The target is a carrier domain-containing protein from the Burkholderia cepacia complex.

Target sequence: MSNDTRDTVRTFLQGLTNRPFIDQEENLFERGLLTSLTAMAVVDWIETTFGFTVEGDDLTQANLGSIRAIAAYIDSRLTGAAPVAAGGNACATNAA

Starting binder: SLAEQAKLITAVANAPPGEFESKLNAFKSFVEREVERLSKESPEQAAKGRKGAEKEIEKLEALA

Structure prediction before any mutation:
Amino acid sequence: MSNDTRDTVRTFLQGLTNRPFIDQEENLFERGLLTSLTAMAVVDWIETTFGFTVEGDDLTQANLGSIRAIAAYIDSRLTGAAPVAAGGNACATNAA
Amino acid sequence: SLAEQAKLITAVANAPPGEFESKLNAFKSFVEREVERLSKESPEQAAKGRKGAEKEIEKLEALA
């Protein structure tokens, strides 16, 4: 399942960048495969394909810097995972 | 850079009344500079990025 997301992301990025293969761990920005500008094409594709909105605060290399990072970000958004647990025990669902 | 872009987008989304157009214009100017810079190396990639940025701008304008 997460592998399906990763393969989907890889296929899109290989087409976007005109590369026959991109390693899933390769840093897309350091290798010049993406720029801050072309990252907007990726964001638009994510939103259209997976049905959620990418916020400005999510525009980070941690979220978008590699195929693996992008797939993990997408999976996190699709599962409705709680915000990052760093520093927050009282993830407050006020019980419904 | 991606960090600069993220800051510009966030500034538009959080802009107080009366500053929205100024913040949006700053983001648009950043986009135009990046398009020009990238066009020297790859006009095709610049066009793809510009199209994506224009969709982001439309989303930000809808927030106003």

The structures and the effect of each sequence change are inferred from a model's assessment of the interface, not measured.

Q: What happens with the binder edits Q5E in helix 1 and V35Y in helix 2?

A: Predicted affinity increases greatly, and this mutant becomes the running best. E5 still lies against target S36 and M40 but loses the hydrogen bond to S36's backbone, while Y35 keeps valine's contact with target L37. Elsewhere, binder E34 leaves L37, the backbones of binder S1 and L2 hydrogen-bond to S36, and binder E44 bonds to target N18. These new bonds may explain the gain, though neither edit can be credited alone.

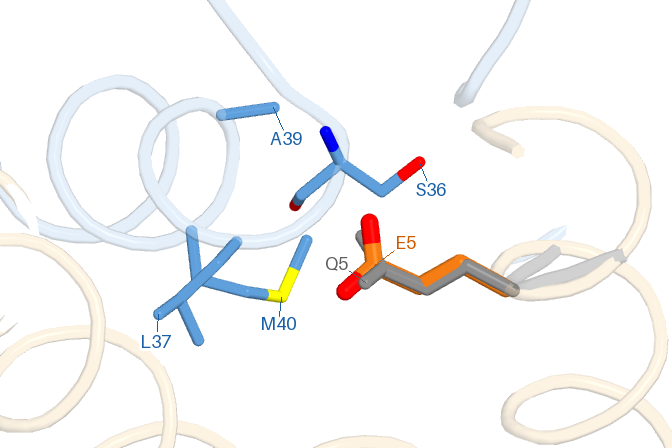
Q5E beside target S36, L37 and M40, with the old side chain gray, the new one orange and target residues blue. Each close-up shows one of several predicted models, with close polar atoms joined by dashes; the text follows the consensus of the predictions, so the two can differ.

Q: How do L2E, E5S and T10K in helix 1 fare with G49T in helix 3?

A: They are predicted to destabilize the complex severely, and no reliable pose emerges. Binder L2 had nestled against target F29, L59, T60 and Q61, a partly hydrophobic patch that probably suits a charged glutamate poorly. T10K also removes the threonine that hydrogen-bonded to target D57.

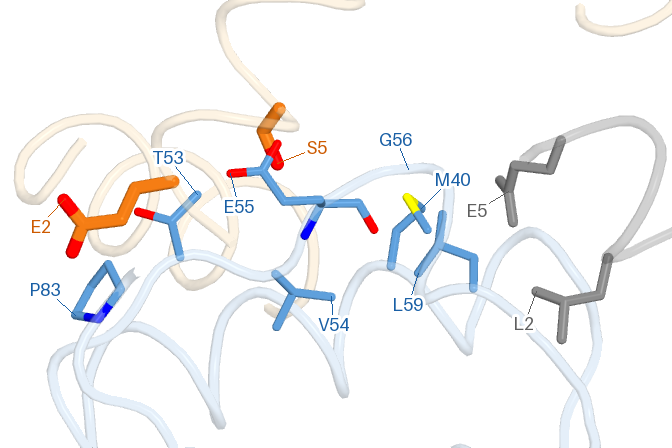
L2E and E5S overlaid on the earlier pose, with target M40, G56 and L59.

Q: What about F30Y in helix 2 and E56Q in helix 3?

A: The pair is predicted to stabilize the complex and is carried forward. Tyrosine's added hydroxyl lets binder Y30 hydrogen-bond to target S36, although the backbone bonds from binder S1 and L2 disappear. Binder Q56 stays against target M40 and replaces a like-charge encounter with target E47 by a hydrogen bond. Either change could help.

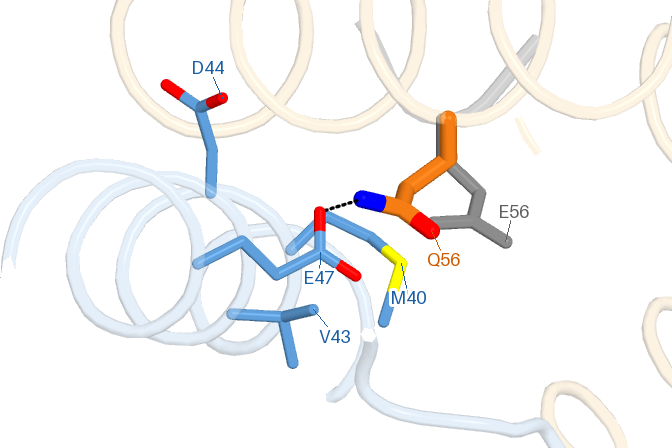
E56Q with target M40, V43, D44 and E47.

Q: What follows from E4L, T10L, G18E and A62K, spread over the three helices?

A: Predicted affinity increases, so all four join the running best. In helix 1, binder T10 had come to only graze target G56 and D57, whereas the larger leucine rests against both. The other edited positions make no lasting target contact, so L10 is a plausible but unproven source of the gain.

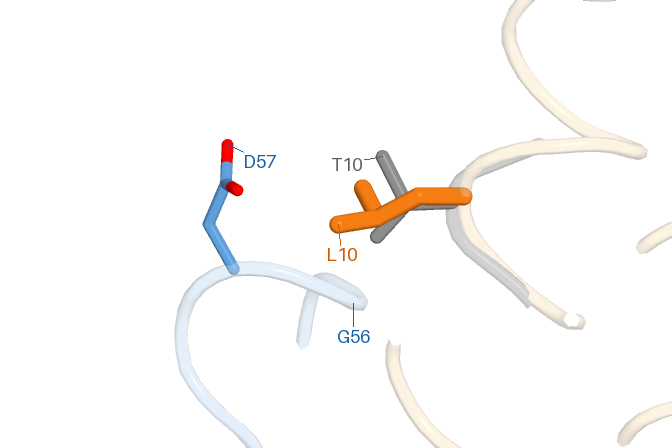
T10L with target G56 and D57.

Q: How does a mutant with E5S, L38V, K48E and K55N compare?

A: Predicted affinity decreases sharply. The short S5 hardly reaches target S36 and M40. In helix 3, E48 loses lysine's hydrogen bond to the target L16 backbone, which a carboxylate cannot donate. Binder V38 gains contact with target T35 and L37, and binder N55 bonds to target D44, apparently without compensating.

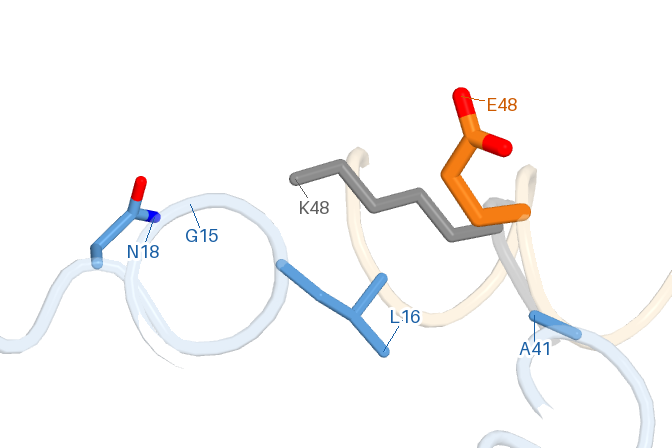
K48E with target G15, L16, N18 and A41.

Q: What do L38K in helix 2 and A46G in helix 3 do?

A: They are predicted to destabilize the complex strongly, leaving the binder's placement uncertain. Both original residues only brushed the surface around target L37, so contacts explain little. Glycine may loosen the helix, or lysine may sit badly near that hydrophobic residue.

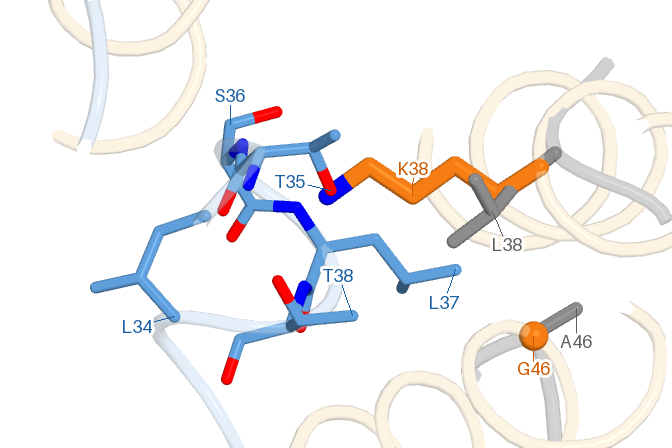
L38K and A46G overlaid on the earlier pose, with target T35, L37 and T38.

Q: What is the effect of L2N, A6H, Q45N and R50F, in helices 1 and 3?

A: There is a large decrease in predicted affinity, with no dependable pose. Binder L2 and A6 both leaned on target L59, where polar asparagine and bulky histidine may fit poorly. Shortening binder Q45 could also put the target L16 backbone beyond hydrogen-bonding reach.

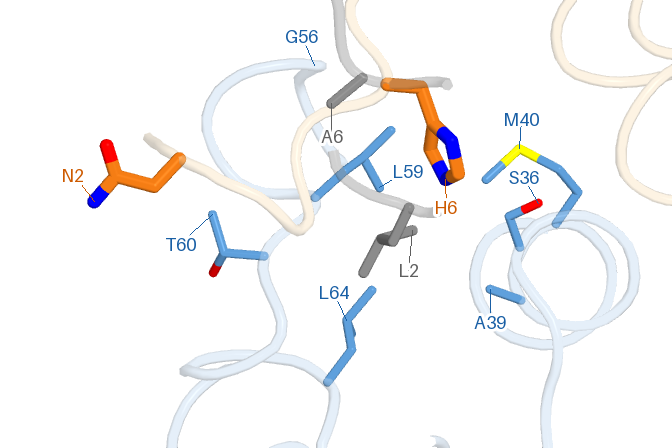
L2N and A6H overlaid on the earlier pose, with target S36, L59 and T60.

Q: And L10R in helix 1 with R50N in helix 3?

A: Predicted affinity decreases steeply. R10 forms a salt bridge with target D57 but gives up target G56, while position 50 stays peripheral. Farther away, the hydrogen bonds from binder K48 to target L16 and from binder Q56 to target E47 vanish. A new charge pair need not improve the interface as a whole.

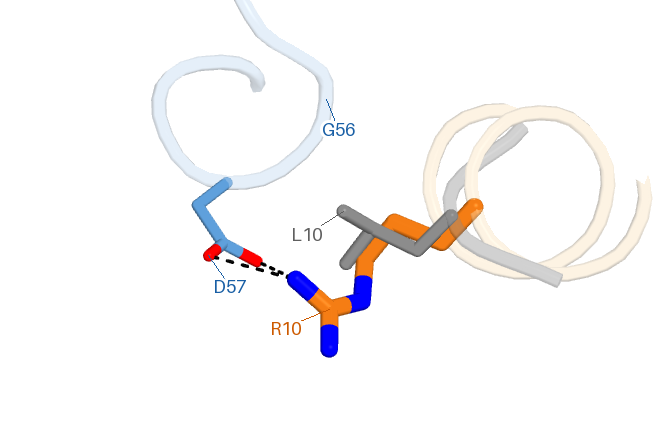
L10R with target G56 and D57.

Q: How does E5A fare alongside E44Y, Q45P and K48R in helix 3?

A: This mutant is predicted to destabilize the complex. A5 scarcely reaches the target, and the helix 3 edits remove hydrogen bonds to target N18 and the L16 backbone. Proline may also distort the helix. Y44 and R48 do touch target L16, and R48 forms a salt bridge with target D44, but the exchange seems unfavorable.

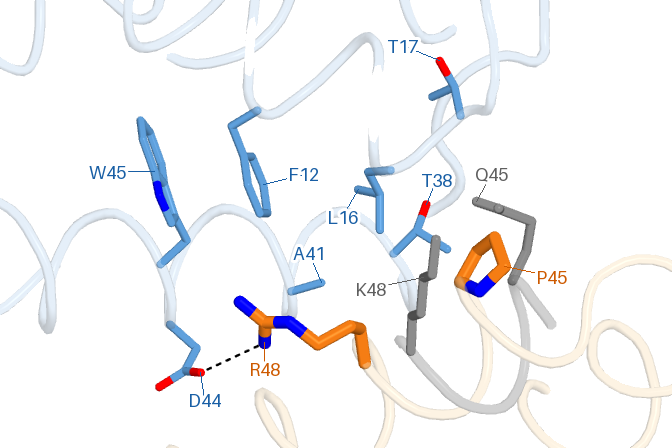
K48R and Q45P with target L16, T38 and D44.

Q: What comes of A53F and Q56H, both in helix 3?

A: Predicted affinity decreases greatly, and the binder cannot be placed with confidence. Binder A53 and Q56 both sat against target M40. A phenyl ring may be too large for the space alanine filled, and histidine may not reproduce glutamine's bond to target E47.

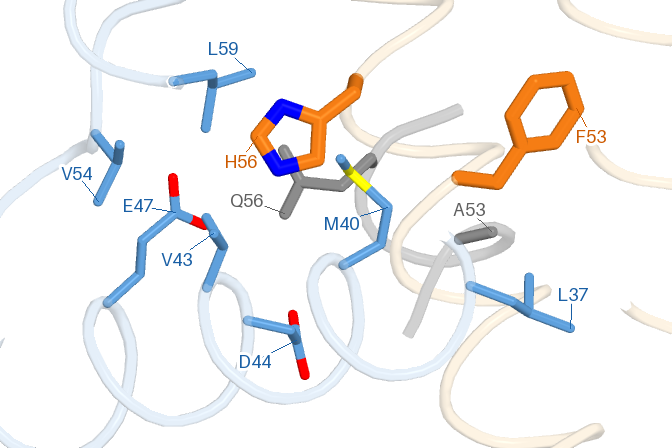
Q56H and A53F with target M40, V43 and E47.

Q: What if E5K and I9L in helix 1 accompany E34L and Y35H in helix 2?

A: Strong destabilization of the complex is predicted, without a trustworthy pose. Binder E5 and I9 had contacted target M40, binder E34 lay against target L37, and binder Y35 by now only skimmed it. The charge reversal or the altered shapes could be responsible, but their effects cannot be separated.

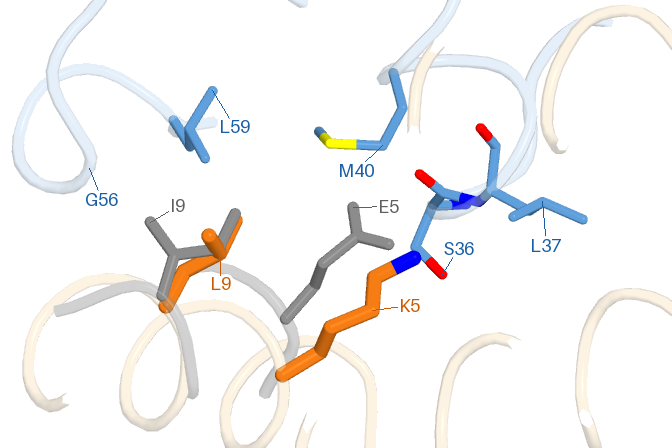
E5K and I9L overlaid on the earlier pose, with target S36, L37 and M40.

Q: How do E5L and Q45E compare with the running best?

A: Predicted affinity decreases by a wide margin. L5 keeps target S36 and M40 and adds target L59, a reasonable hydrophobic match. However, E45 lacks glutamine's donor amide, and both it and binder K48 lose their hydrogen bonds to the target L16 backbone. Those losses may outweigh the extra packing.

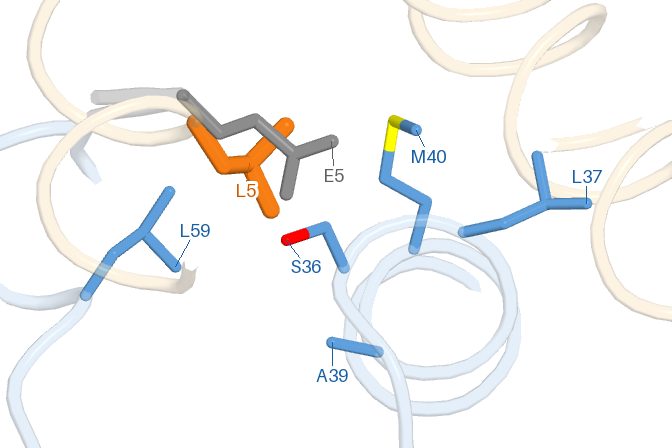
E5L with target S36, M40 and L59.

Q: What results from L2I in helix 1 and E44G in helix 3?

A: The edits are predicted to destabilize the complex substantially. Isoleucine, branched closer to the backbone, keeps target F29 and L59 but trades T60 and Q61 for A39. G44 has no side chain to bond with target N18, and binder K48 loses its bond to target L16. Altered shape and lost bonds may both matter.

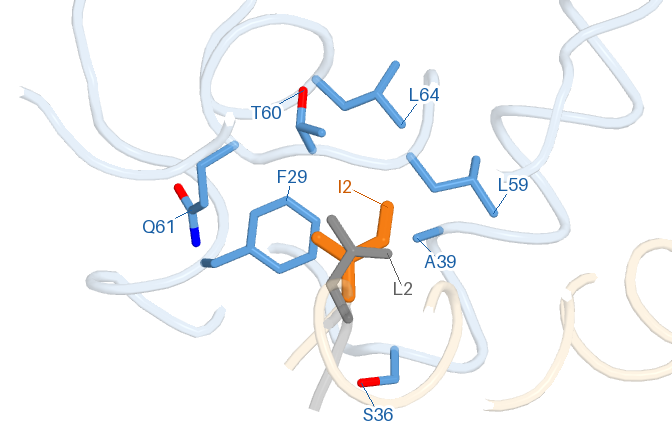
L2I with target F29, A39, L59, T60 and Q61.

Q: What about the helix 3 neighbors K55Q and Q56S?

A: Predicted affinity decreases sharply, and the pose is unresolved. Binder K55 had rested on target D44, so its edit removes a positive charge beside an acidic surface. Serine is probably too short to span target M40 and E47 as binder Q56 did.

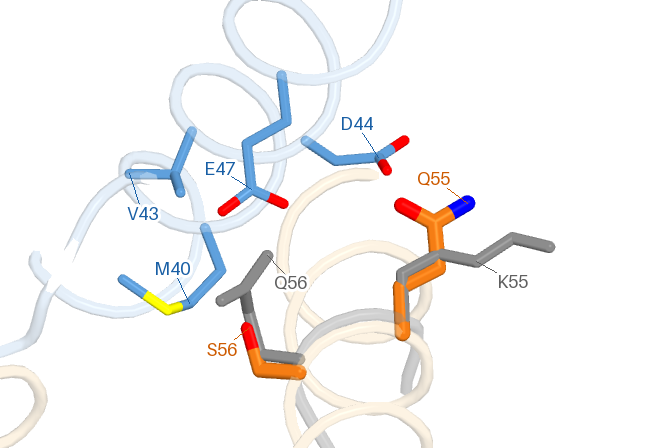
Q56S and K55Q overlaid on the earlier pose, with target M40, D44 and E47.

Q: What do G52E and A53S in helix 3 bring?

A: They are predicted to destabilize the complex greatly, and no convincing arrangement is found. Binder G52 lay just at the edge of target M40, A41 and D44, so glutamate could crowd them and repel D44. A53S adds a hydroxyl where a plain methyl met the methionine.

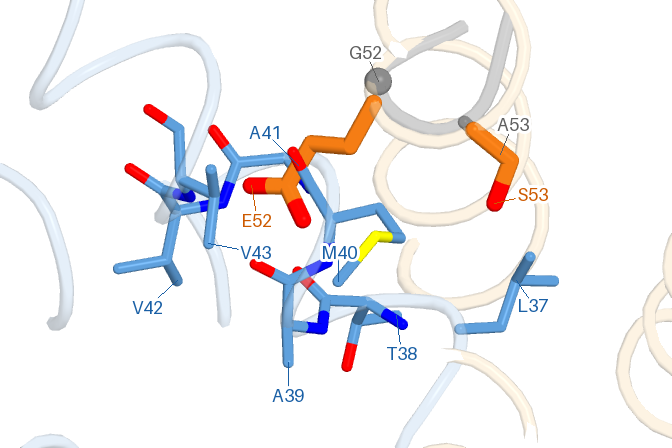
G52E and A53S overlaid on the earlier pose, with target L37, M40 and A41.

Q: How does the mutant with L10Y and L38G perform?

A: Its predicted affinity decreases heavily. Y10 touches target D57 but no longer G56, G38 loses leucine's faint contacts, and binder K59 stops resting on target T53. These changes seem small for so large an effect, and glycine may also weaken helix 2.

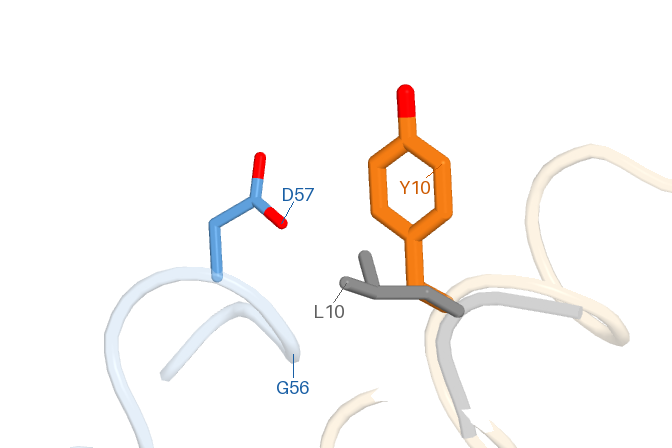
L10Y with target G56 and D57.

Q: What happens with L2P and Q56I?

A: The pair is predicted to destabilize the complex severely, leaving no credible pose. Proline is unlikely to cover the patch around target F29 and L59 as leucine did. Isoleucine might suit target M40, but its side chain cannot hydrogen-bond to target E47.

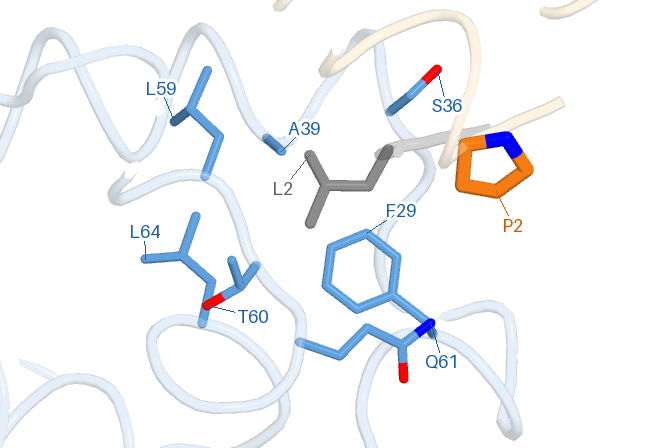
L2P overlaid on the earlier pose, with target F29, L59, T60 and Q61.

Q: And S1K, in the N-terminal loop, with L10I?

A: A large decrease in predicted affinity follows. K1 merely brushes target Q61, and I10 keeps target G56 but loses D57. Binder K55 gains a salt bridge to target D44, yet binder K48 loses its bond to target L16, and binder Q56 slips off target M40. The cost appears to be spread across the interface.

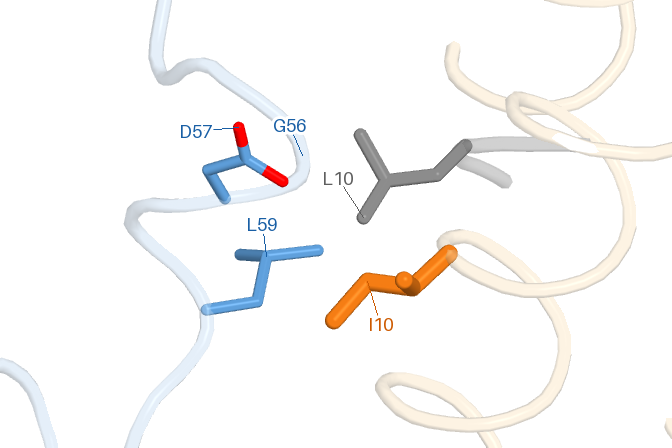
L10I with target G56, D57 and L59.

The best design overall is the fourth mutant, with predicted affinity far above the start. It carries E4L, Q5E, T10L, G18E, F30Y, V35Y, E56Q and A62K.

Final binder: SLALEAKLILAVANAPPEEFESKLNAFKSYVEREYERLSKESPEQAAKGRKGAEKQIEKLEKLA

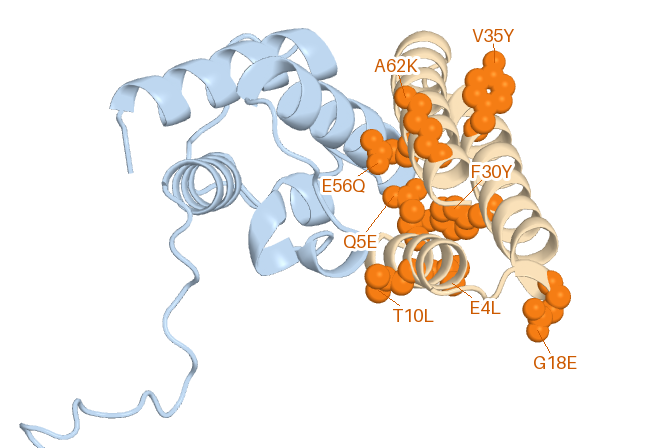
The whole final complex, with the target pale blue, the binder pale orange and side chains that differ from the start as orange spheres.

Because every mutant combines edits, preferences at single positions remain inferences. In binder helix 1, the predictions favor leucine at 2 against target F29 and L59 through Q61, a small A6 beside L59, and E5 and I9 against target M40. At position 10 they favor leucine, the only residue seen to pack against both target G56 and D57. In helix 2, they favor a tyrosine at 30 bonding to target S36, with binder E34 against target L37.

In helix 3, the predictions favor long polar side chains: binder E44 for target N18, the donors Q45 and K48 for the target L16 backbone, K55 beside target D44, and neutral Q56 and positive K59 for target E47. Between these groups, binder G52 and A53 stay small next to target M40. The predictions argue against polar residues or proline at binder position 2, acids at 45, 48 or 56, added bulk at 52 or 53, new glycines within helices, and salt bridges gained at the expense of existing hydrogen bonds.